# Design review of a minibinder against a CpXC domain-containing protein

The site on this CpXC domain-containing protein from Candidatus Marinimicrobia poses a mixed chemical problem. It is largely a helical surface on which aromatic and aliphatic side chains lie among glutamates, lysines and arginines, so a binder meets greasy and charged groups within a short distance of each other. Every structure and outcome described here is computed, and none rests on a binding measurement.

Target sequence, possibly a single domain of the protein: MLLACPECGAESPYDVWQSINTAEDPLAREEVLQGKINIFECPKCETRSMIPSSLLYHDPDRRIIAQYYPPESMKESNFFDQFDPEGRITLPIPEKQRENMPEYLNNIHVTFTMQELILYIRFREELFVKQRQKRVKESER

Starting minibinder, 65 residues: MRLSPEAREVLRRSFARLDEEERELVRRYARELARAGGAGGDPRLFSEHVLDYIEDVVEASRRRR

Backbone model:
């Protein structure tokens, strides 16, 4: 994708991430947690900025799924059509495939800044460790 | 987008039933979310994110049984 620098207008190609599955790309987890995903750096003036792209983050081993939307997404007239009355995303997935999905995939957490996404991931990772430790302790009784 | 008032009340009662470690986990991340300007700076979305944290802990607790 060609992106123009906001300071000097120089155009350069950049690969924008819109979806990450950490089982398929384990190194991407660390890049997300360090805030390095979708950062544009101008080759001419070295300006750095965040690319305004949505990002779906999926960690199937920990059962974490979260959707980042840039705040600008809320300005689209149909943005809220994807949510049900409880605030969950209605995925455009065929009914047959939906019936076979693990339940956590029906509860995608929605965030509106990358920092919110990172905080949610860290929260869910910590909860995963805590719950595993409880199971180990109970099985040793 | 928002949780219904009924869903919010269920989650509030569920928070009260969490053990103290679970409550502190939720409080810590709510404080960190607030410092980061959470929910794009919209106080209504911030409240819904905190309720989502509570829901996640409640779901994890159900799986222990």
């Amino acid at each position: 994708m060609l992106l123009a620098c906001p300071e000097c207008g120089a155009e350069s190609p950049y690969d924008v991430w819109q979806s990450i599955n950490t089982a398929e790309d384990p190194l991407a987890r660390e890049e997300v947690l360090q805030g390095k995903i979708n950062i544009f750096e101008c080759p001419k003036c070295e300006t750095r900025s965040m690319i305004p792209s949505s990002l779906l983050y999926h960690d199937p081993d920990r059962r974490i799924i979260a959707q980042y939307y840039p705040p600008e997404s809320m300005k689209e007239s149909n943005f809220f059509d994807q949510f049900d009355p409880e605030g969950r995303i209605t995925l455009p997935i065929p009914e047959k495939q939906r019936e076979n999905m693990p339940e956590y995939l029906n509860n995608i957490h929605v965030t509106f800044t990358m920092q919110e996404l990172i905080l949610y991931i860290r929260f869910r990772e910590e909860l995963f460790v805590k719950q595993r430790q409880k199971r180990v302790k109970e099985s040793e009784r | 987008m928002r949780l219904s008032p009924e869903a919010r009340e269920v989650l509030r009662r569920s928070f009260a039933r969490l053990d103290e470690e679970e409550r502190e986990l939720v409080r810590r991340y709510a404080r960190e979310l607030a410092r980061a300007g959470g929910a794009g700076g919209d106080p209504r979305l911030f409240s819904e994110h905190v309720l989502d944290y509570i829901e996640d802990v409640v779901e994890a607790s159900r799986r222990r049984r």

The binder engages mainly through its second and third helices. Its Leu25, Tyr29, Tyr53 and Val57 gather around target Phe123, while its Asp19, Glu21 and Glu22 form salt bridges with target Lys130 or Lys134. Each design is made from, and compared with, the best sequence so far, called the parent sequence. All replacements are in the binder.

1. With L25R, the modelled interface deteriorates sharply. Leu25, in helix 2, rests against target Phe123, Glu126 and Leu127, whereas the arginine variant cannot be placed reliably on the target. Arginine could in principle pair with Glu126, but the cost of putting a charge against the two hydrophobic residues probably outweighs that.

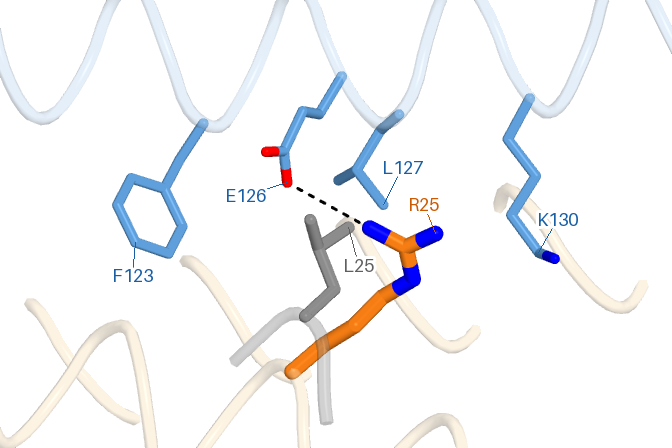
L25R beside target Phe123, Glu126, Leu127 and Lys130, with the old side chain in gray, the new one in orange and the target residues in blue. Here and below, any dashes link polar atoms that lie close in one sampled model; only those that persist from model to model count as bonds in the text.

2. L25E also makes the modelled interface much worse. Leucine's packing again gives way to a complex with no dependable arrangement. Since both charges fail, the likely common cause is the loss of a nonpolar side chain against target Phe123 and Leu127. The starting design remains the parent sequence.

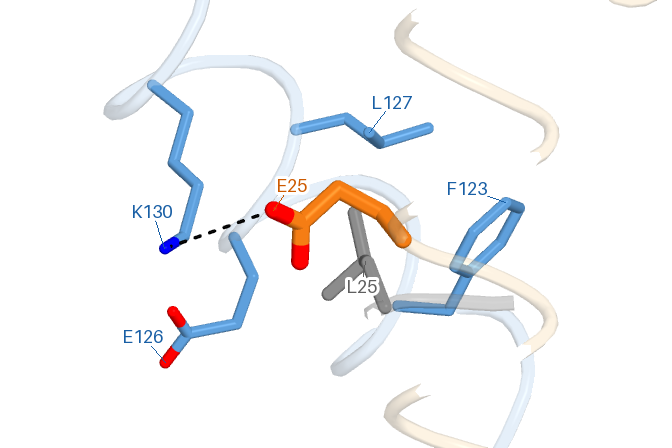
L25E with target Phe123, Glu126, Leu127 and Lys130.

3. E20P improves the modelled interface greatly. Neither glutamate nor proline at this position, early in helix 2, keeps a steady contact with the target. Elsewhere, binder His49 gains a hydrogen bond to target Glu116, and binder Asp52 gains one to target His109. Target Lys130 loses its salt bridge with binder Glu21 and now lies near the like-charged binder Arg28. Proline is often well suited to the first turn of a helix and may steady the binder's shape here, although the contacts do not establish this. Pro20 is carried forward.

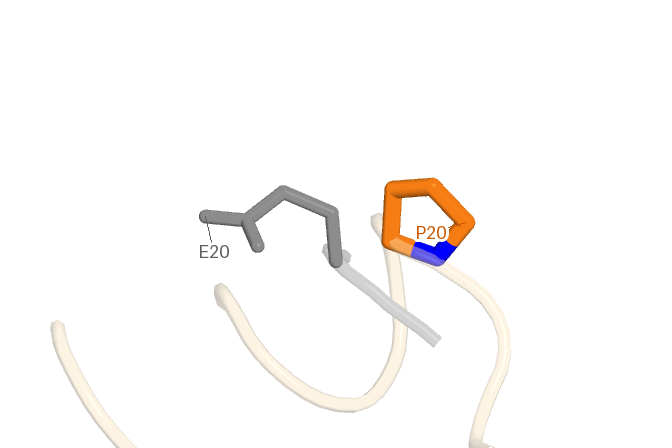
E20P, with no target residue near enough to be drawn.

4. After Y29F, the modelled interface deteriorates markedly. In the parent sequence, Tyr29 of helix 2 lies against target Arg122 and Phe123, and hydrogen-bonds to Glu126 and the backbone of Arg122. Phenylalanine touches target Leu119 and Phe123 but makes neither bond, and a new salt bridge from binder Glu32 to target Arg122 does not compensate. In this parent sequence, at least, the hydroxyl appears to help position the ring.

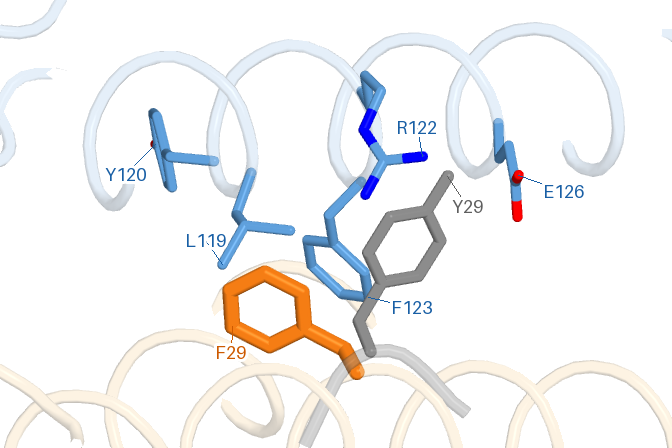
Y29F among target Leu119, Tyr120, Arg122, Phe123 and Glu126.

5. Y29V causes a large deterioration of the modelled interface. Valine has neither the ring that meets target Phe123 nor the hydroxyl that reaches Arg122 and Glu126, and no convincing complex emerges. Its short, beta-branched side chain is also less favorable in a helix, which may add to the loss. Tyr29 stays.

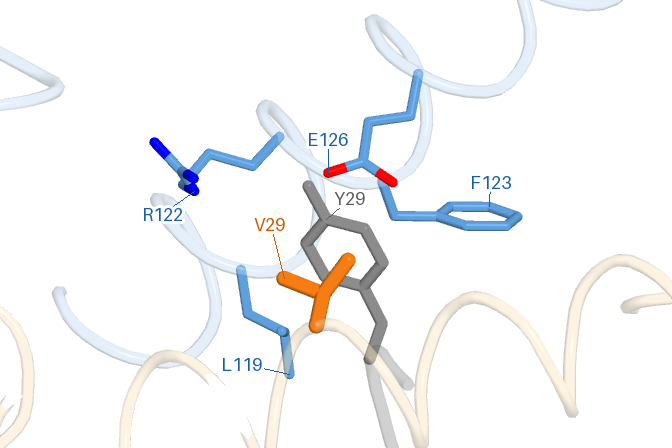
Y29V with target Leu119, Arg122, Phe123 and Glu126.

6. The modelled interface deteriorates steeply with A60S. Ala60, in helix 3, sits against target Leu127 and Gln131, and serine keeps only the Gln131 contact. The binder shifts, losing the hydrogen bond from its Glu22 to target Gln131 and the packing of its Arg64 against target Arg135. A hydroxyl seems a poor match for the nonpolar surface of Leu127.

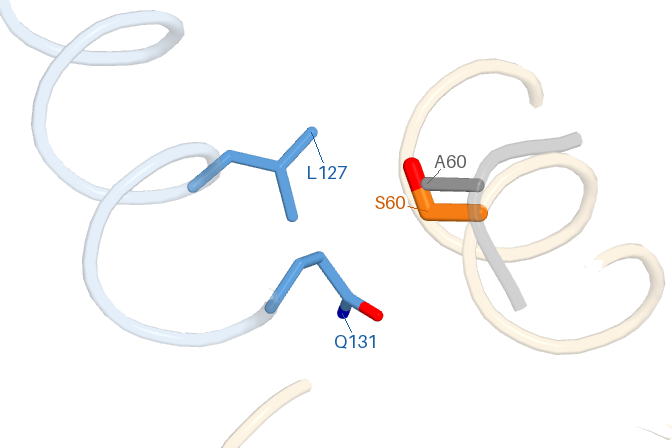
A60S next to target Leu127 and Gln131.

7. L25V leaves the modelled interface far worse. Leucine in the parent sequence spans target Phe123, Glu126, Leu127 and Lys130, but with valine the binder's position becomes uncertain. Taken with the charged replacements, this suggests that hydrophobicity alone is insufficient, and that leucine's reach or its ease in a helix also matters.

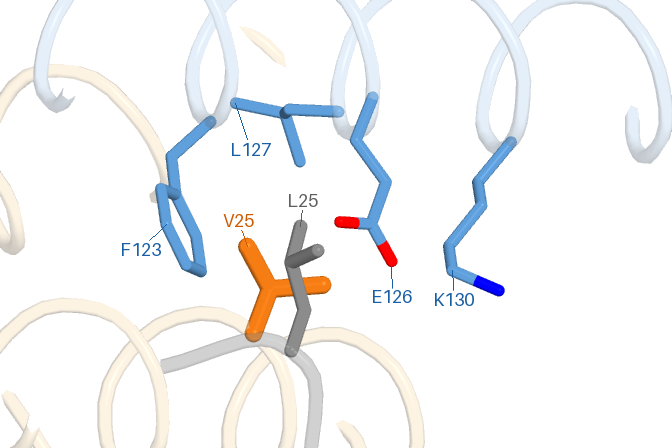
L25V facing target Phe123, Glu126, Leu127 and Lys130.

8. Under E22I/H49F, the modelled interface deteriorates severely. Glu22, in helix 2, has a salt bridge with target Lys134 and a hydrogen bond to Gln131. His49, in helix 3, touches target His109, Thr111 and Glu116, and hydrogen-bonds to the last of these. Neither new side chain can supply those polar interactions, and the variant finds no reliable docking. The blame cannot be assigned to either replacement alone.

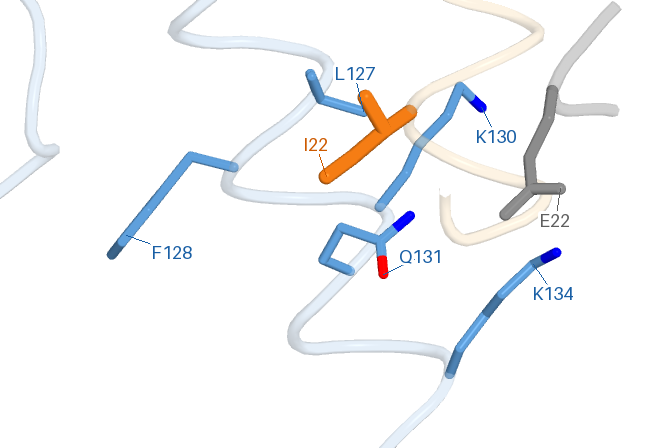
E22I, with the variant laid onto the parent's pose, near target Leu127, Phe128, Lys130, Gln131 and Lys134.

9. Y53F/R64L, both in helix 3, brings a large deterioration in the modelled interface. Phe53 retains tyrosine's contacts with target Tyr120 and Phe123 and adds Arg124. Leu64 still lies along target Lys134 and Arg135 and removes a positive charge near Lys134, but gives up arginine's salt bridge with Glu138 and hydrogen bond to Gln131. Binder Tyr29 also loses its hold on target Arg122. Lost polar bonds may outweigh the added packing, though the two replacements are not tested separately.

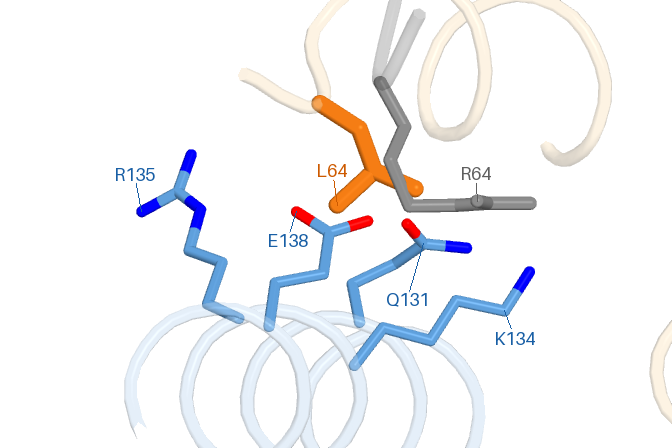
R64L with target Gln131, Lys134, Arg135 and Glu138.

10. With R2E, the modelled interface deteriorates greatly. Arg2, in the binder's N-terminal loop, lies near target Arg88, so reversing its charge might be expected to help. Instead, the variant has no trustworthy placement, a result that the contacts do not explain.

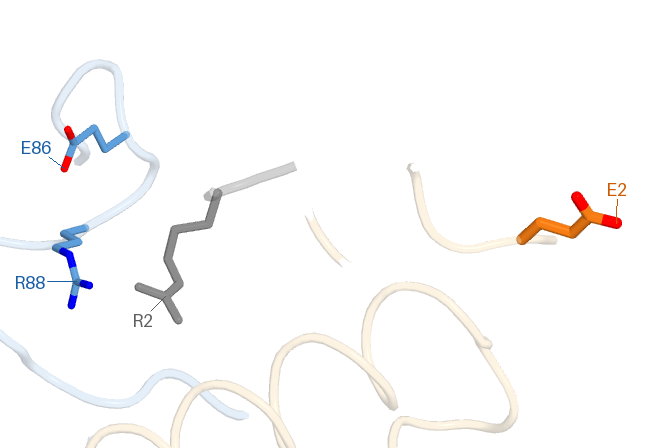
R2E, superimposed on the parent's pose, with target Glu86 and Arg88.

11. E55D makes the modelled interface deteriorate sharply. Glu55, in helix 3, forms a salt bridge with target Arg88, while the aspartate variant settles into no clear binding arrangement. The charge is unchanged, so aspartate's shorter reach or weaker helix preference may be responsible. The parent sequence still carries only E20P.

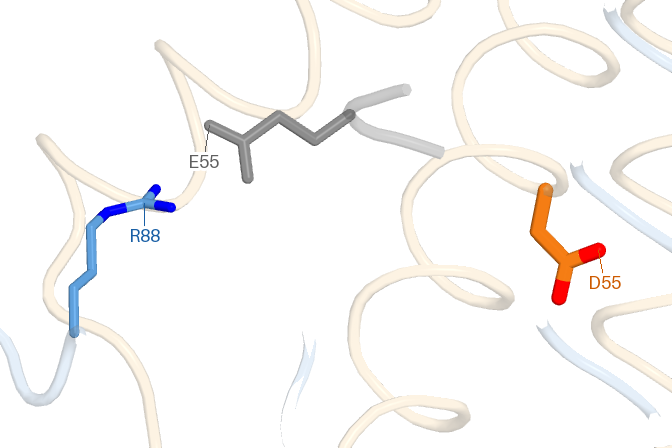
E55D, overlaid on the parent's pose, with target Arg88.

12. With H49Y/D52R, the modelled interface improves. Both positions are in helix 3. Tyr49 preserves histidine's contact with target His109 and its hydrogen bond to Glu116, but no longer touches Thr111. Asp52 meets only target His109. Arg52 gives up the hydrogen bond to that residue, yet stretches across Asn107, His109 and Tyr120, hydrogen-bonding to the Asn107 backbone and to Tyr120. Binder Leu33 also gains contact with target Glu116, while binder Glu22 loses its bond to target Gln131. Arginine's wider reach plausibly outweighs its proximity to target Arg124, but the gain belongs to the pair, and both are carried forward.

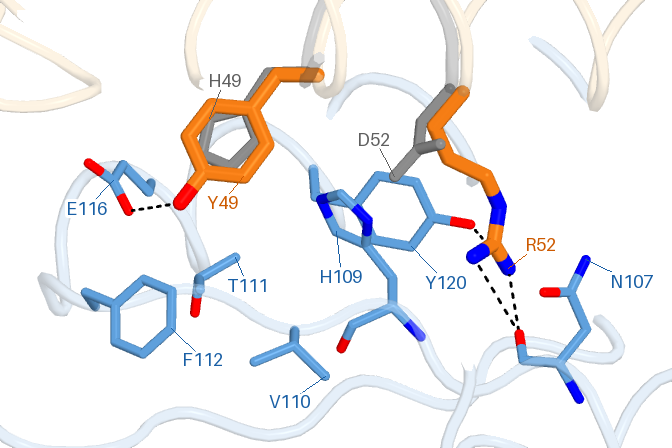
H49Y/D52R with target residues including Asn107, His109, Thr111, Glu116 and Tyr120.

13. Y29F/G41Q leaves the modelled interface about the same. Phe29 loses the hydrogen bonds to target Glu126 and the Arg122 backbone, but this time stays against both Arg122 and Phe123. Loop position 41 has no lasting target contact as either glycine or glutamine. The contrast with design 4 shows that the hydroxyl is not always needed. Either the newer parent sequence or Gln41 might cushion its loss. Neither replacement is kept.

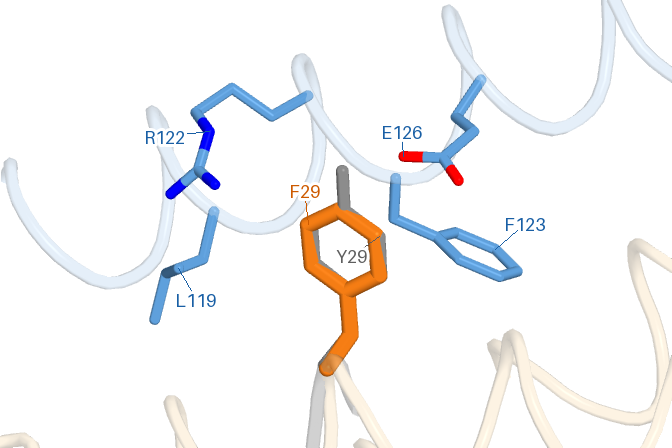
Y29F beside target Leu119, Arg122, Phe123 and Glu126.

14. The modelled interface deteriorates heavily after E22D. Glu22 pairs with target Lys134, and aspartate pairs with both Lys130 and Lys134. Binder Glu55 also gains a salt bridge with target Arg88. However, binder Leu25 loses contact with target Lys130, and binder Arg52 loses its bond to the target Asn107 backbone and comes near Arg88. The shorter side chain may draw the binder into a poorer overall fit despite the extra salt bridges.

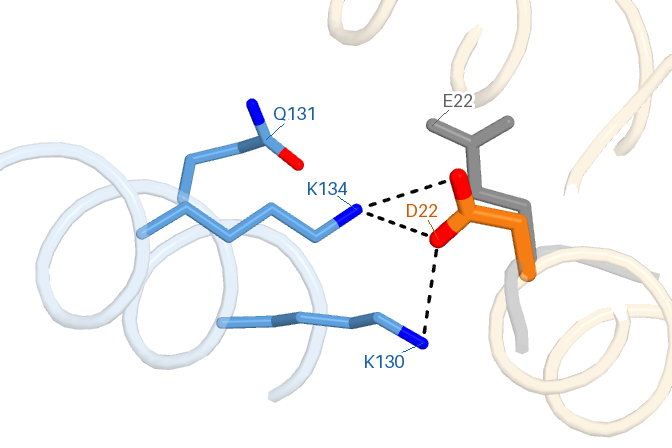
E22D with target Lys130, Gln131 and Lys134.

15. S14G has little effect on the modelled interface. Position 14 is in helix 1, and neither residue makes a steady contact with the target. Glycine can loosen a helix, but no clear penalty appears here. The parent sequence keeps Ser14.

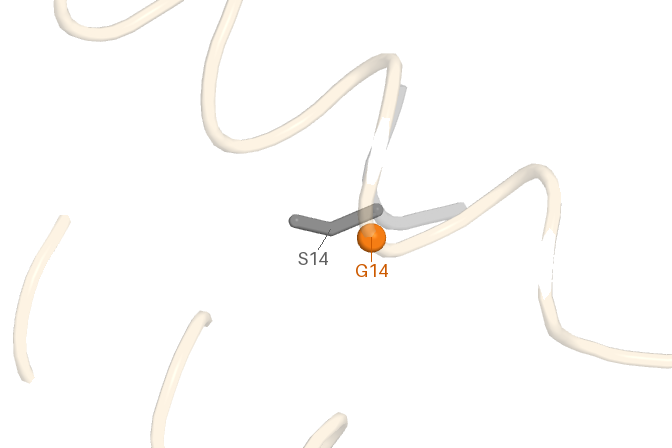
S14G, with no target residue within drawing distance.

16. A60S/R63K makes the modelled interface much worse. Ser60 this time retains alanine's contacts with both target Leu127 and Gln131. Binder Arg63, in helix 3, lies near the target's own Arg63, whereas lysine only grazes target Glu103. These contacts offer little explanation. Serine is a reasonable suspect because it fails alone in design 6, perhaps through its polarity, but the lysine may contribute too.

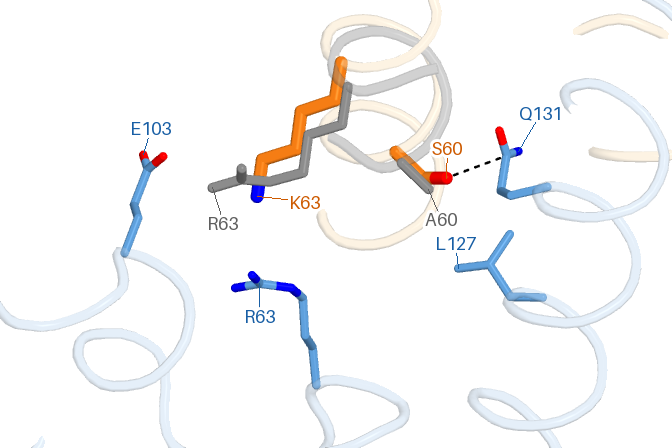
A60S/R63K with target Arg63, Glu103, Leu127 and Gln131.

The best overall is design 12, which carries E20P/H49Y/D52R. Its interface is predicted with confidence and is far better than that of the starting design.

Final sequence: MRLSPEAREVLRRSFARLDPEERELVRRYARELARAGGAGGDPRLFSEYVLRYIEDVVEASRRRR

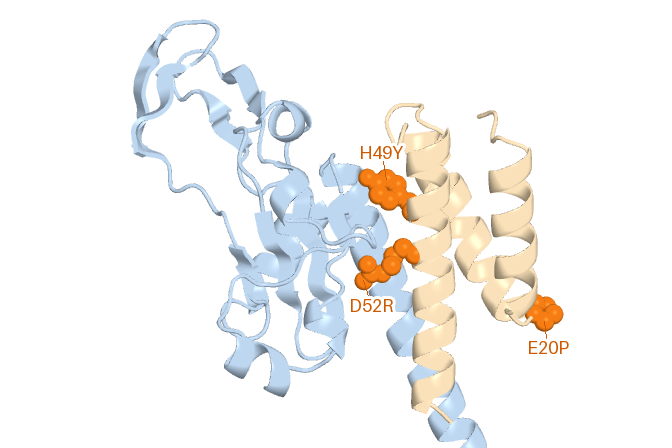
The whole final complex, with the target in pale blue, the binder in pale orange and the side chains of E20P/H49Y/D52R as orange spheres.

The predictions favor a binder that covers target Phe123 and Leu127 with closely fitted nonpolar groups, supplied here by Leu25, Tyr29, Tyr53, Val57 and Ala60. Among the residues tried, leucine is preferred at 25 and alanine at 60. Position 29 favors an aromatic ring, with tyrosine the safer choice because phenylalanine is tolerated in only one of two settings.

Around that core, the models favor polar side chains with reach: binder Glu22 toward target Lys134, and the binder pair Tyr49 and Arg52 toward target Asn107, His109, Glu116 and Tyr120. Binder Arg64, which pairs with target Glu138, is best kept along with Tyr53. Proline at 20 is strongly favored despite having no steady target contact.

The predictions argue against charge or valine at 25, valine at 29, serine at 60, hydrophobic replacements at 22 and 49 together, and shortening Glu22 or Glu55 to aspartate. They also caution against designing by charge pairing alone, since both reversing binder Arg2 and adding salt bridges through Asp22 leave the modelled interface much worse.